# Antibody Fv variants against a Paludibacter DUF4286 family protein

Target, a DUF4286 family protein from Paludibacter: MYIYNTTFCLEDSALDDWKSWLDEQYIPMMTADGSFTDVRIFRVLAENAGDSFSISVQFSVEALVNVQRWQKEKEQQMALDITRRFGTKVLYFSTVLEVLV

Starting Fv, with heavy (HC) and light (LC) chains each numbered sequentially: VH: QVQLVQSGAEVKKPGASVKVSCKASGYTISDYSTHWVRQAPGQRLEWMGDISKFKNFAGYNQKFKGRVTITRDTSASTAYMELSSLRSEDTAVYYCARRKNSAFDSWGQGTLVTVSS VL: DIVMTQSPLSLPVTPGEPASISCRSRQSLLRSNGNTYLAWYLQKPGQSPQLLIYKASNRFSGVPDRFSGSGSGTDFTLKISRVEAEDVGVYYCFQDLGAPLTFGGGTKLEIK

Modelled complex:
Amino acid sequence: MYIYNTTFCLEDSALDDWKSWLDEQYIPMMTADGSFTDVRIFRVLAENAGDSFSISVQFSVEALVNVQRWQKEKEQQMALDITRRFGTKVLYFSTVLEVLV
Amino acid sequence: QVQLVQSGAEVKKPGASVKVSCKASGYTISDYSTHWVRQAPGQRLEWMGDISKFKNFAGYNQKFKGRVTITRDTSASTAYMELSSLRSEDTAVYYCARRKNSAFDSWGQGTLVTVSS
Amino acid sequence: DIVMTQSPLSLPVTPGEPASISCRSRQSLLRSNGNTYLAWYLQKPGQSPQLLIYKASNRFSGVPDRFSGSGSGTDFTLKISRVEAEDVGVYYCFQDLGAPLTFGGGTKLEIK
């Protein structure tokens, strides 16, 4: 069992539009074929947040091959869509976590 | 004490490129995004793009369609804007600016770029 | 693009009198955190722009208190309670909500 984590770094002015994108486009896209399930959303607590902050969006995934397929087939288009919609106000990075307990 | 100092005026022919520098002092340049704004004679201010404080990520106004490149050299405390395939309508004053509190609180002195045949 | 529209285009004022400049955005600049992403700049003749007001109503450091900004949503006003000769120039409103970031067309304030 794995967690696919994506951390979004947001400027505060982009939050409302990002929430709309998250709910209307990102989550539906990630969960469409059943590979990614059980979305959990966290605010990342960090020093020097200022006028920006980070949000972790996590999905459960059964196999690493599903993450690899997502990254190969979908991620580049998503990155272009984020840049087109938000410019530099929204950036992200992803990590894969293995569930140990 | 916050200051942005830009490179000097340039005269270019159509089809050439120009690279304008913007040296920051009084603050750490990577703590803020640096933006580029131009103003053609008698026209409004026009945003061209920025380089983010996050990971040297640049964003652009799509009007320029890949002709503009914005970079930063943190060790030199300097941002750069390069505009390629110059046209006569690119004749303008080019400004760099620091973004803070969702506004441009410090501006460079401007760099006149003249494009003439 | 978020279109920003200013009025008037030109504003002749007698020194000592008030002035009022309007700005309208095609969409709301107010967000759920209570911030309004609107700024005002003055560009004096031959100079770079200088920040007057950020987040709709906050005076930037060193800006005289005769300048005030108001409004929310789509309608914004910059007021000068008592115009002085040094206030001559072009005033721009600016939105910092969505890329491309956009300026209004400007209002030229001049002494008559």
């Amino acid at each position: 069992m794995y967690i696919y984590n994506t951390t979004f770094c947001l400027e505060d002015s982009a939050l409302d539009d990002w929430k709309s994108w998250l709910d209307e486009q990102y989550i539906p896209m990630m969960t469409a074929d059943g590979s990614f399930t059980d979305v959990r959303i966290f605010r990342v607590l960090a020093e020097n947040a200022g006028d920006s902050f980070s949000i972790s969006v996590q999905f459960s995934v059964e196999a690493l091959v599903n993450v690899q397929r997502w990254q190969k087939e979908k991620e580049q288009q998503m990155a272009l869509d984020i840049t087109r919609r938000f410019g530099t106000k929204v950036l992200y990075f992803s990590t894969v976590l293995e569930v140990l307990v | 004490q916050v200051q942005l100092v830009q490179s000097g005026a340039e005269v270019k022919k159509p089809g050439a490129s120009v690279k304008v520098s913007c040296k920051a002092s009084g603050y750490t340049i990577s703590d803020y995004s640096t933006h580029w704004v131009r103003q053609a004679p008698g026209q409004r201010l026009e945003w061209m793009g920025d380089i983010s404080k996050f990971k040297n990520f640049a964003g652009y106004n799509q009007k320029f369609k890949g002709r503009v490149t914005i970079t930063r050299d943190t060790s030199a405390s300097t941002a750069y804007m390069e505009l390629s395939s110059l046209r006569s309508e690119d004749t303008a004053v080019y400004y760099c600016a620091r973004r803070k509190n969702s506004a441009f609180d410090s501006w460079g002195q401007g760099t006149l770029v003249t494009v003439s045949s | 693009d978020i279109v920003m529209t200013q009025s008037p285009l030109s504003l002749p004022v007698t020194p000592g009198e008030p002035a009022s400049i309007s700005c309208r955005s095609r969409q709301s600049l107010l967000r759920s955190n209570g911030n309004t992403y609107l700024a005002w700049y003055l560009q004096k003749p031959g100079q770079s722009p200088q920040l007057l007001i950020y987040k709709a109503s906050n005076r930037f450091s060193g800006v005289p208190d005769r300048f005030s900004g108001s409004g929310s949503g789509t309608d914004f006003t910059l007021k000068i309670s008592r115009v002085e000769a040094e206030d001559v120039g072009v005033y721009y409103c600016f939105q910092d909500l969505g890329a491309p970031l956009t300026f209004g067309g400007g209002t030229k304030l001049e002494i008559k």

All structures and binding outcomes are computed predictions, not measurements.

## 1. Candidate LC S32->Y/Y37->G

Following LC S32->Y/Y37->G, the Fv is predicted to bind far less tightly. In the starting CDR-L1, S32 hydrogen-bonds to target D16, while Y37 hydrogen-bonds to target D12 and rests against D12 and S13. The candidate cannot be placed reliably, plausibly because both attachments to this helix are disturbed, and is discarded.

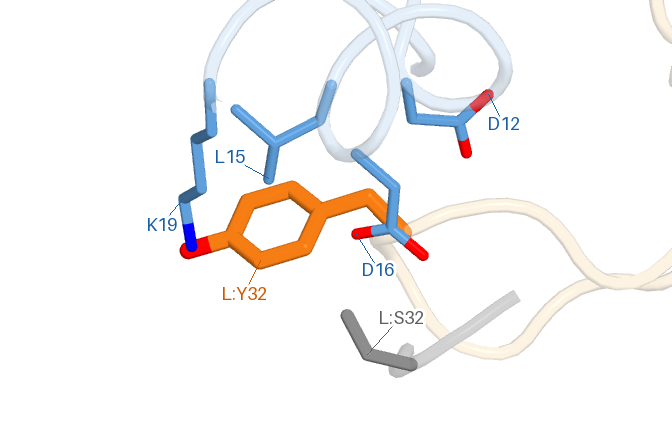
LC S32->Y overlaid on the parent pose, with the old side chain gray, the new one orange and target D12, L15, D16 and K19 blue. Throughout, dashed lines are the polar contacts of just the one model drawn; the text follows the consensus of the predictions, so the two can differ.

## 2. Candidate LC N35->F

Owing to LC N35->F, the modelled complex weakens. The CDR-L1 asparagine only grazes target D12, yet phenylalanine leaves the binding mode uncertain. A large hydrophobic ring may be unwelcome beside this carboxylate. The parent sequence stands.

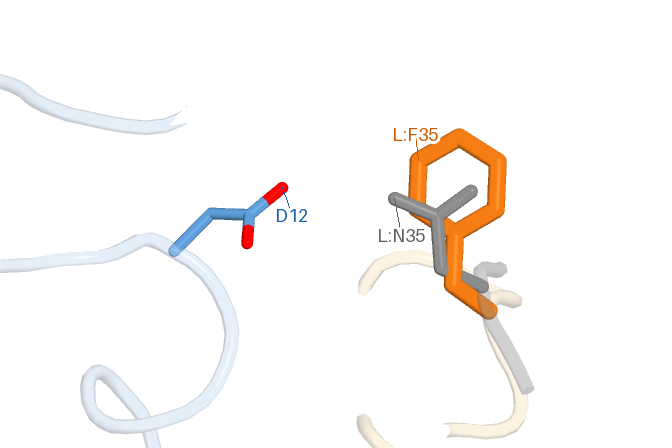
LC N35->F with target D12.

## 3. Candidate LC S32->E/N35->L

LC S32->E/N35->L is predicted to be highly detrimental to binding and is dropped. Glutamate replaces the serine that hydrogen-bonds to target D16, and leucine replaces a polar residue beside target D12. No dependable complex emerges. Repulsion between carboxylates is a plausible cause, although the mutations are not tested separately.

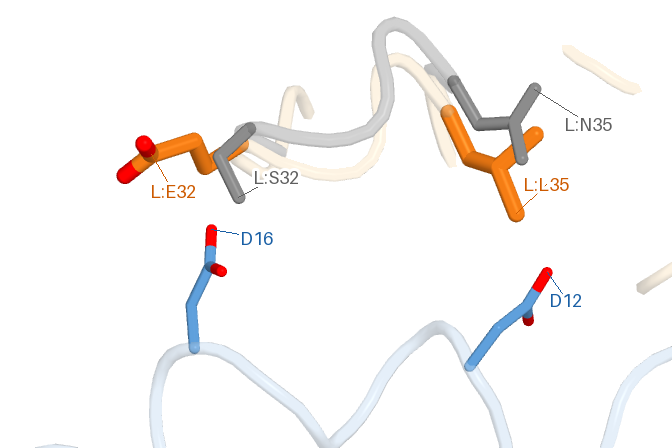
LC S32->E/N35->L overlaid on the parent pose, with target D12 and D16.

## 4. Candidate HC D50->Y

In the HC D50->Y variant, the computed hold on the target is much weaker. The CDR-H2 aspartate hydrogen-bonds to and sits against T88 in a target loop. Tyrosine gives no reliable arrangement, suggesting that its ring is too bulky for this close contact. Aspartate stays.

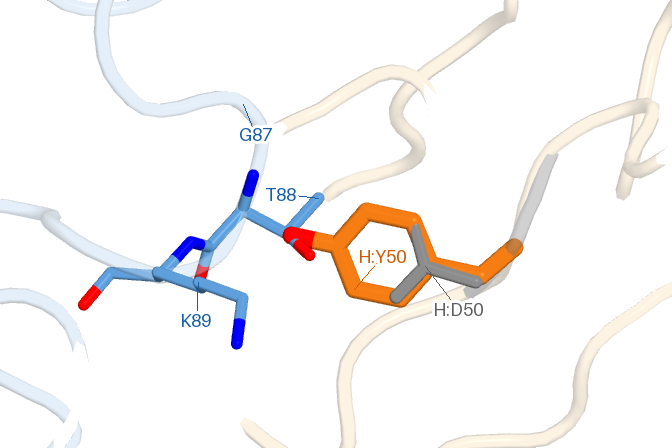
HC D50->Y overlaid on the parent pose, with target G87, T88 and K89.

## 5. Candidate HC F57->A

Predicted binding after HC F57->A improves, and this candidate becomes the parent sequence. Both residues at this CDR-H2 position lie against L91 on a target strand, so the contacts do not explain the gain. A methyl group apparently suffices for this nonpolar contact.

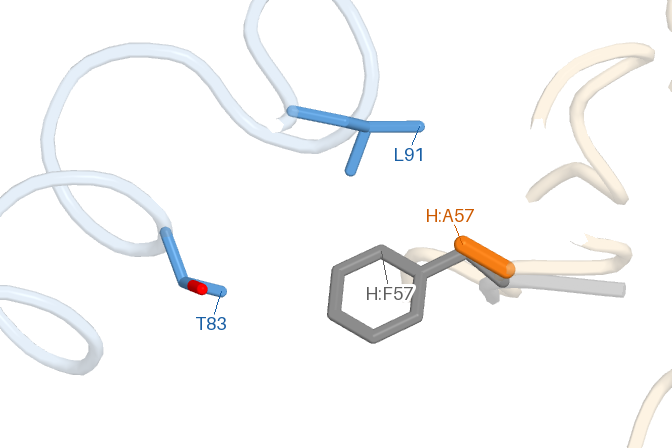
HC F57->A with target T83 and L91.

## 6. Candidate HC D50->S/F54->V/LC S32->K

With HC D50->S/F54->V/LC S32->K, binding drops, per the model. HC S50 keeps the hydrogen bond to target T88 but loses the packing. In CDR-H2, F54 covers target C9, S52 and L91, whereas valine reaches only L91. LC K32 lies against target D16 and keeps the backbone hydrogen bond, but loses serine's other bond. LC D96 also comes near the like-charged target E11. Any of these changes could contribute, and the candidate is set aside.

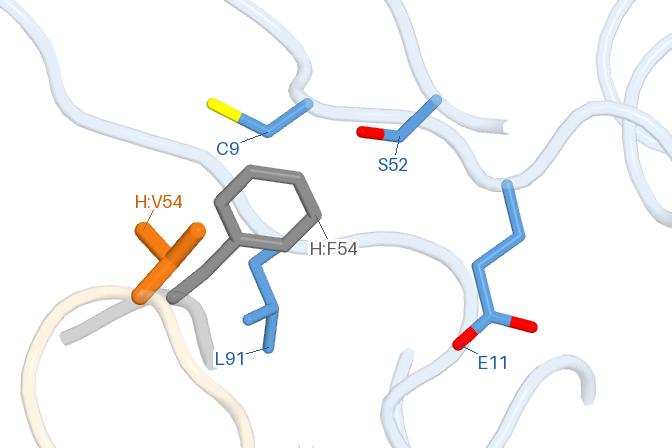
HC F54->V with target C9, E11, S52 and L91.

## 7. Candidate HC A57->L/N101->I/LC N35->R

Following HC A57->L/N101->I/LC N35->R, the Fv is expected to bind much less tightly. In the parent, HC A57 meets target L91, HC N101 in CDR-H3 makes a backbone hydrogen bond to target D51, and LC N35 skims target D12. Without a trustworthy structure or single variants, the loss cannot be assigned. None of the mutations is kept.

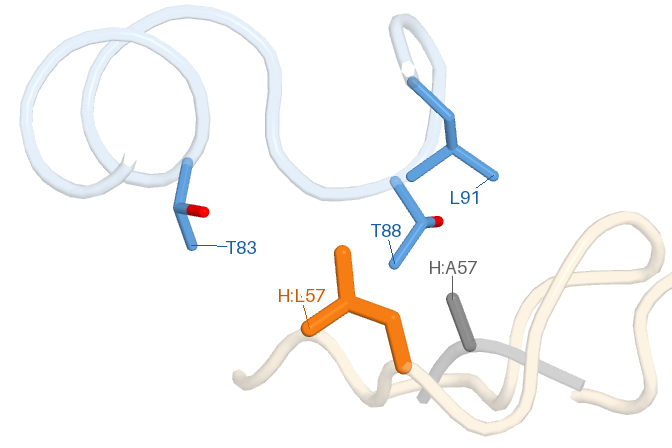
HC A57->L with target T83, T88 and L91.

## 8. Candidate LC Y37->R

Relative to the parent sequence, LC Y37->R is predicted to harm binding severely. Tyrosine offers a hydrogen bond to target D12 and packing against S13, whereas arginine yields no well-defined complex. Although its charge complements the aspartate, a flexible cation seems a poor substitute for the rigid phenol. Tyrosine is retained.

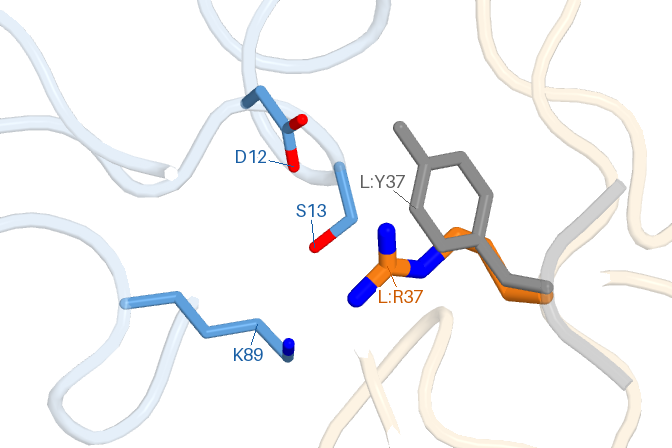
LC Y37->R overlaid on the parent pose, with target D12, S13 and K89.

## 9. Candidate LC L97->Q

In the LC L97->Q variant, the modelled hold on the target is far weaker. The CDR-L3 leucine leans on target S13, and with glutamine the placement of the Fv becomes uncertain. This position may need a nonpolar side chain, perhaps partly to support its own loop. The parent sequence is unchanged.

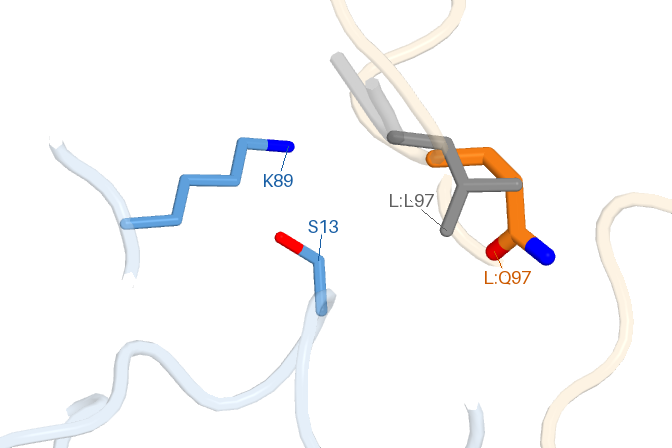
LC L97->Q with target S13 and K89.

## 10. Candidate HC R99->Q

Computed binding after HC R99->Q remains comparable, and the mutation is not adopted. The CDR-H3 arginine forms a salt bridge with target E11 but lies near the positive target K89. Glutamine only brushes E11, so the lost attraction and relieved repulsion may cancel. Elsewhere, HC F54 gains contact with target L10, LC L97 leaves target S13, and LC D96 nears target E11.

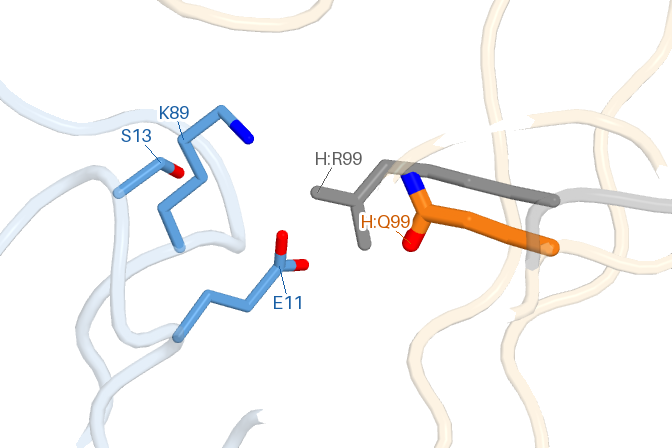
HC R99->Q with target E11, S13 and K89.

## 11. Candidate LC L101->S

With LC L101->S, predicted binding rises, giving a new parent sequence. Neither residue at this CDR-L3 position makes more than marginal contact with target K89. However, LC R31 gains a salt bridge to target D17, while HC F54 loses contact with target S52. The benefit may therefore be indirect, through a shift in how the Fv sits.

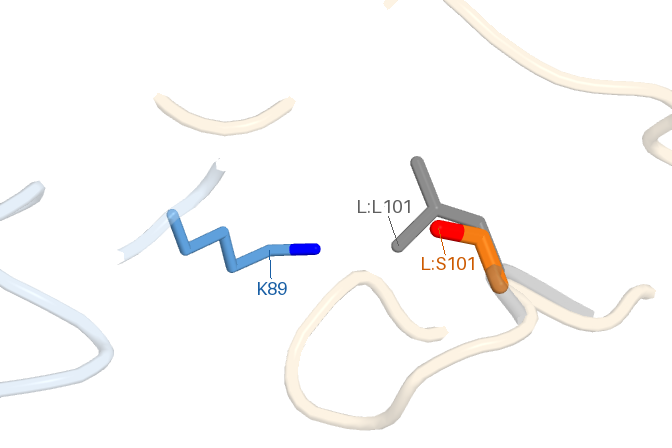
LC L101->S with target K89.

## 12. Candidate HC R99->L/S102->V/LC S32->V

On introducing HC R99->L/S102->V/LC S32->V, binding drops sharply, per the model. In the parent, HC R99 pairs with target E11, HC S102 in CDR-H3 lightly touches target D12, S13 and D51, and LC S32 hydrogen-bonds to target D16. The candidate has no convincing pose and is discarded. Hydrophobic replacements probably suit this polar surface poorly, though their separate effects are unknown.

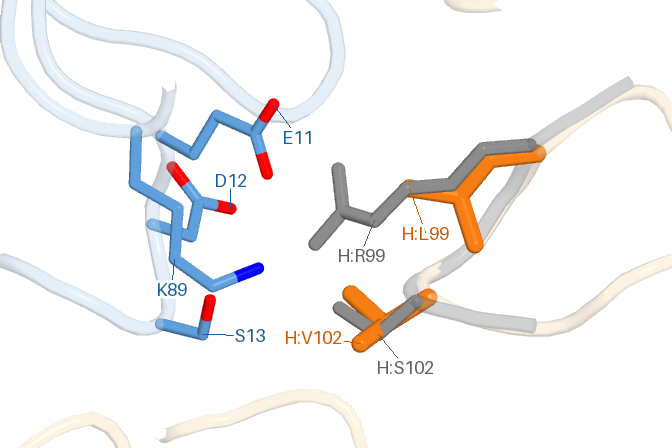
HC R99->L/S102->V with target E11, D12, S13 and K89.

## 13. Candidate HC K55->F/LC L97->V

Following HC K55->F/LC L97->V, the Fv is predicted to bind more tightly, and both mutations are carried forward. In CDR-H2, K55 scarcely reaches target F93, whereas phenylalanine settles onto C9, L91 and F93, a nonpolar patch on the target strands. LC V97 gives up leucine's packing with target S13 and only grazes D17 and K89.

In addition, HC F54 regains target S52, LC D96 adds a backbone hydrogen bond to target S13, and LC A99 meets target F86. Burial of the patch is an attractive explanation, but neither mutation can be credited alone.

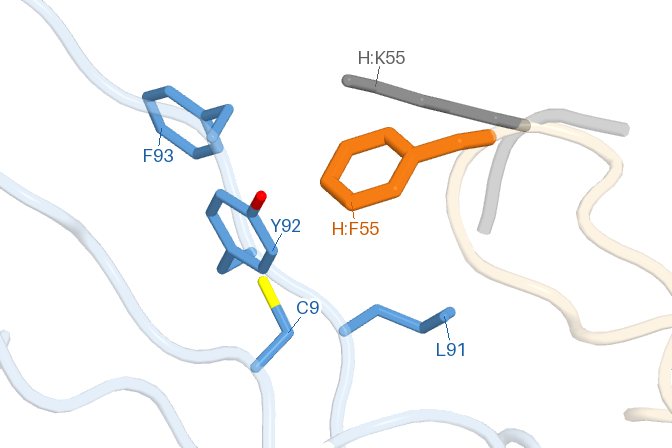
HC K55->F with target C9, L91, Y92 and F93.

## 14. Candidate HC F54->K

With HC F54->K, the modelled complex stays about as strong as before. Lysine abandons the ring's contacts with target C9, S52 and L91 and finds no stable partner. Meanwhile, HC K53 gains salt bridges to target E11 and D51, and LC V97 gains a backbone hydrogen bond to target K89, which may compensate. The parent sequence keeps phenylalanine.

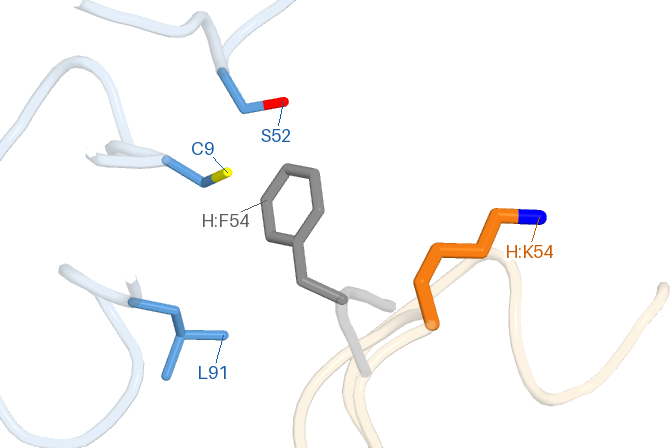
HC F54->K with target C9, S52 and L91.

## 15. Candidate LC F60->A

LC F60->A is expected to be neutral for binding and is not retained. Neither side chain at this CDR-L2 position engages the target consistently, which probably explains why the ring can be removed.

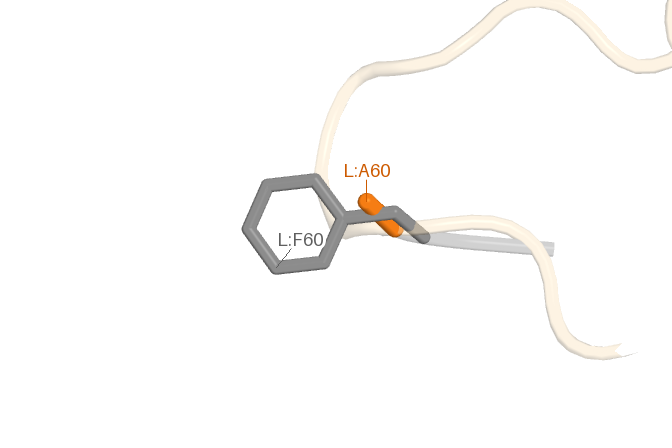
LC F60->A, with no target residue close enough to draw.

## 16. Candidate HC R99->P

In the HC R99->P variant, the predicted hold on the target is essentially unchanged. Proline makes no lasting target contact, forfeiting arginine's packing and salt bridge with target E11 but removing a positive charge near target K89. As with glutamine, these effects may offset each other. The parent sequence stands.

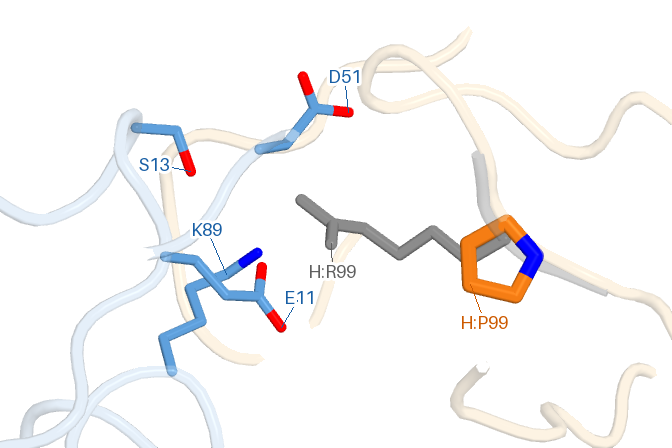
HC R99->P with target E11, S13, D51 and K89.

## 17. Candidate HC A58->T/R99->H/LC P100->E

Computed binding after HC A58->T/R99->H/LC P100->E improves, and the candidate becomes the parent sequence. HC position 58 in CDR-H2 remains at the fringe of target T88, and LC position 100 in CDR-L3 has no persistent target contact before or after. HC H99 only brushes target E11, shedding both the salt bridge and the repulsion from target K89.

Elsewhere, HC F54 extends onto target L10, and LC K55 in CDR-L2 forms a salt bridge with target D12. These indirect gains may underlie the result, but cannot be traced to one mutation.

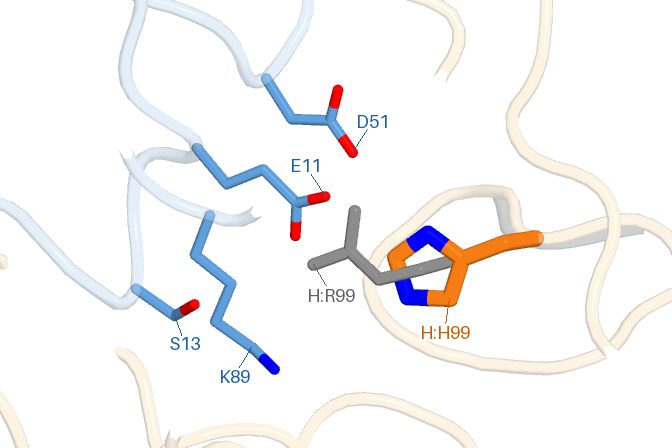
HC R99->H with target E11, S13, D51 and K89.

## 18. Candidate HC F54->K

With HC F54->K in the updated parent sequence, binding holds steady, per the model. Phenylalanine contacts target C9, L10, S52 and L91, whereas lysine just reaches target N48. The contacts do not explain why this loss of packing is tolerated. The mutation is not kept.

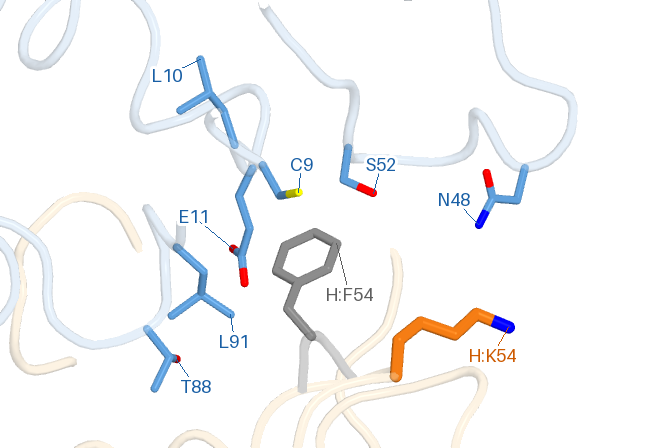
HC F54->K with target C9, L10, E11, N48, S52, T88 and L91.

## Final design

Candidate 17 is the best overall, with a confidently modelled interface and far better predicted binding than the starting Fv. It carries HC K55->F/F57->A/A58->T/R99->H and LC L97->V/P100->E/L101->S.

Final sequence: VH: QVQLVQSGAEVKKPGASVKVSCKASGYTISDYSTHWVRQAPGQRLEWMGDISKFFNATGYNQKFKGRVTITRDTSASTAYMELSSLRSEDTAVYYCARHKNSAFDSWGQGTLVTVSS VL: DIVMTQSPLSLPVTPGEPASISCRSRQSLLRSNGNTYLAWYLQKPGQSPQLLIYKASNRFSGVPDRFSGSGSGTDFTLKISRVEAEDVGVYYCFQDVGAESTFGGGTKLEIK

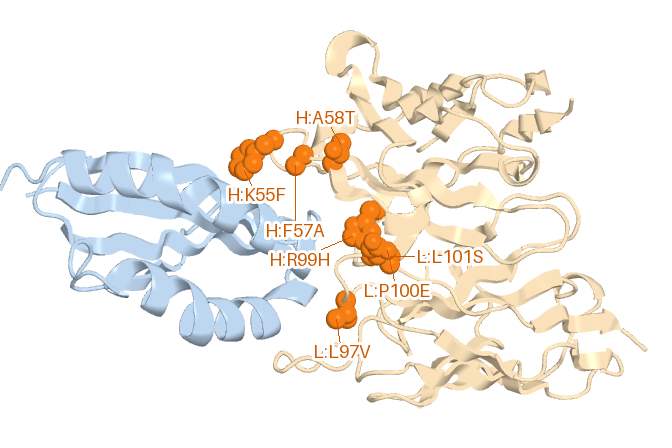
The final complex, with the target pale blue, the Fv pale orange and side chains that differ from the start as orange spheres.

## What the target wants from a binder

At the target's acidic helix, the predictions favor specific polar partners: LC Y37 for D12 and S13, LC S32 for D16, and the cations LC R31 and K55 for D17 and D12. At the target's T88 and K89 loop, they favor the aspartates HC D50, for hydrogen bonding and packing, and LC D96, for a salt bridge.

Over the target's nonpolar C9, L91 and F93 patch, the preferred design has an aromatic HC F55, though its benefit is never isolated, and a small HC A57. Serine is favored over leucine at LC 101. HC F54 and R99 are replaceable despite their contacts, so a visible interaction need not be an essential one.

The predictions argue against a bulky ring at HC 50 or LC 35, arginine at LC 37, and glutamine at LC 97, where leucine or valine is accommodated. Every candidate that alters LC S32, N35 or Y37 loses predicted binding, albeit often alongside other mutations, so these polar CDR-L1 residues are best preserved.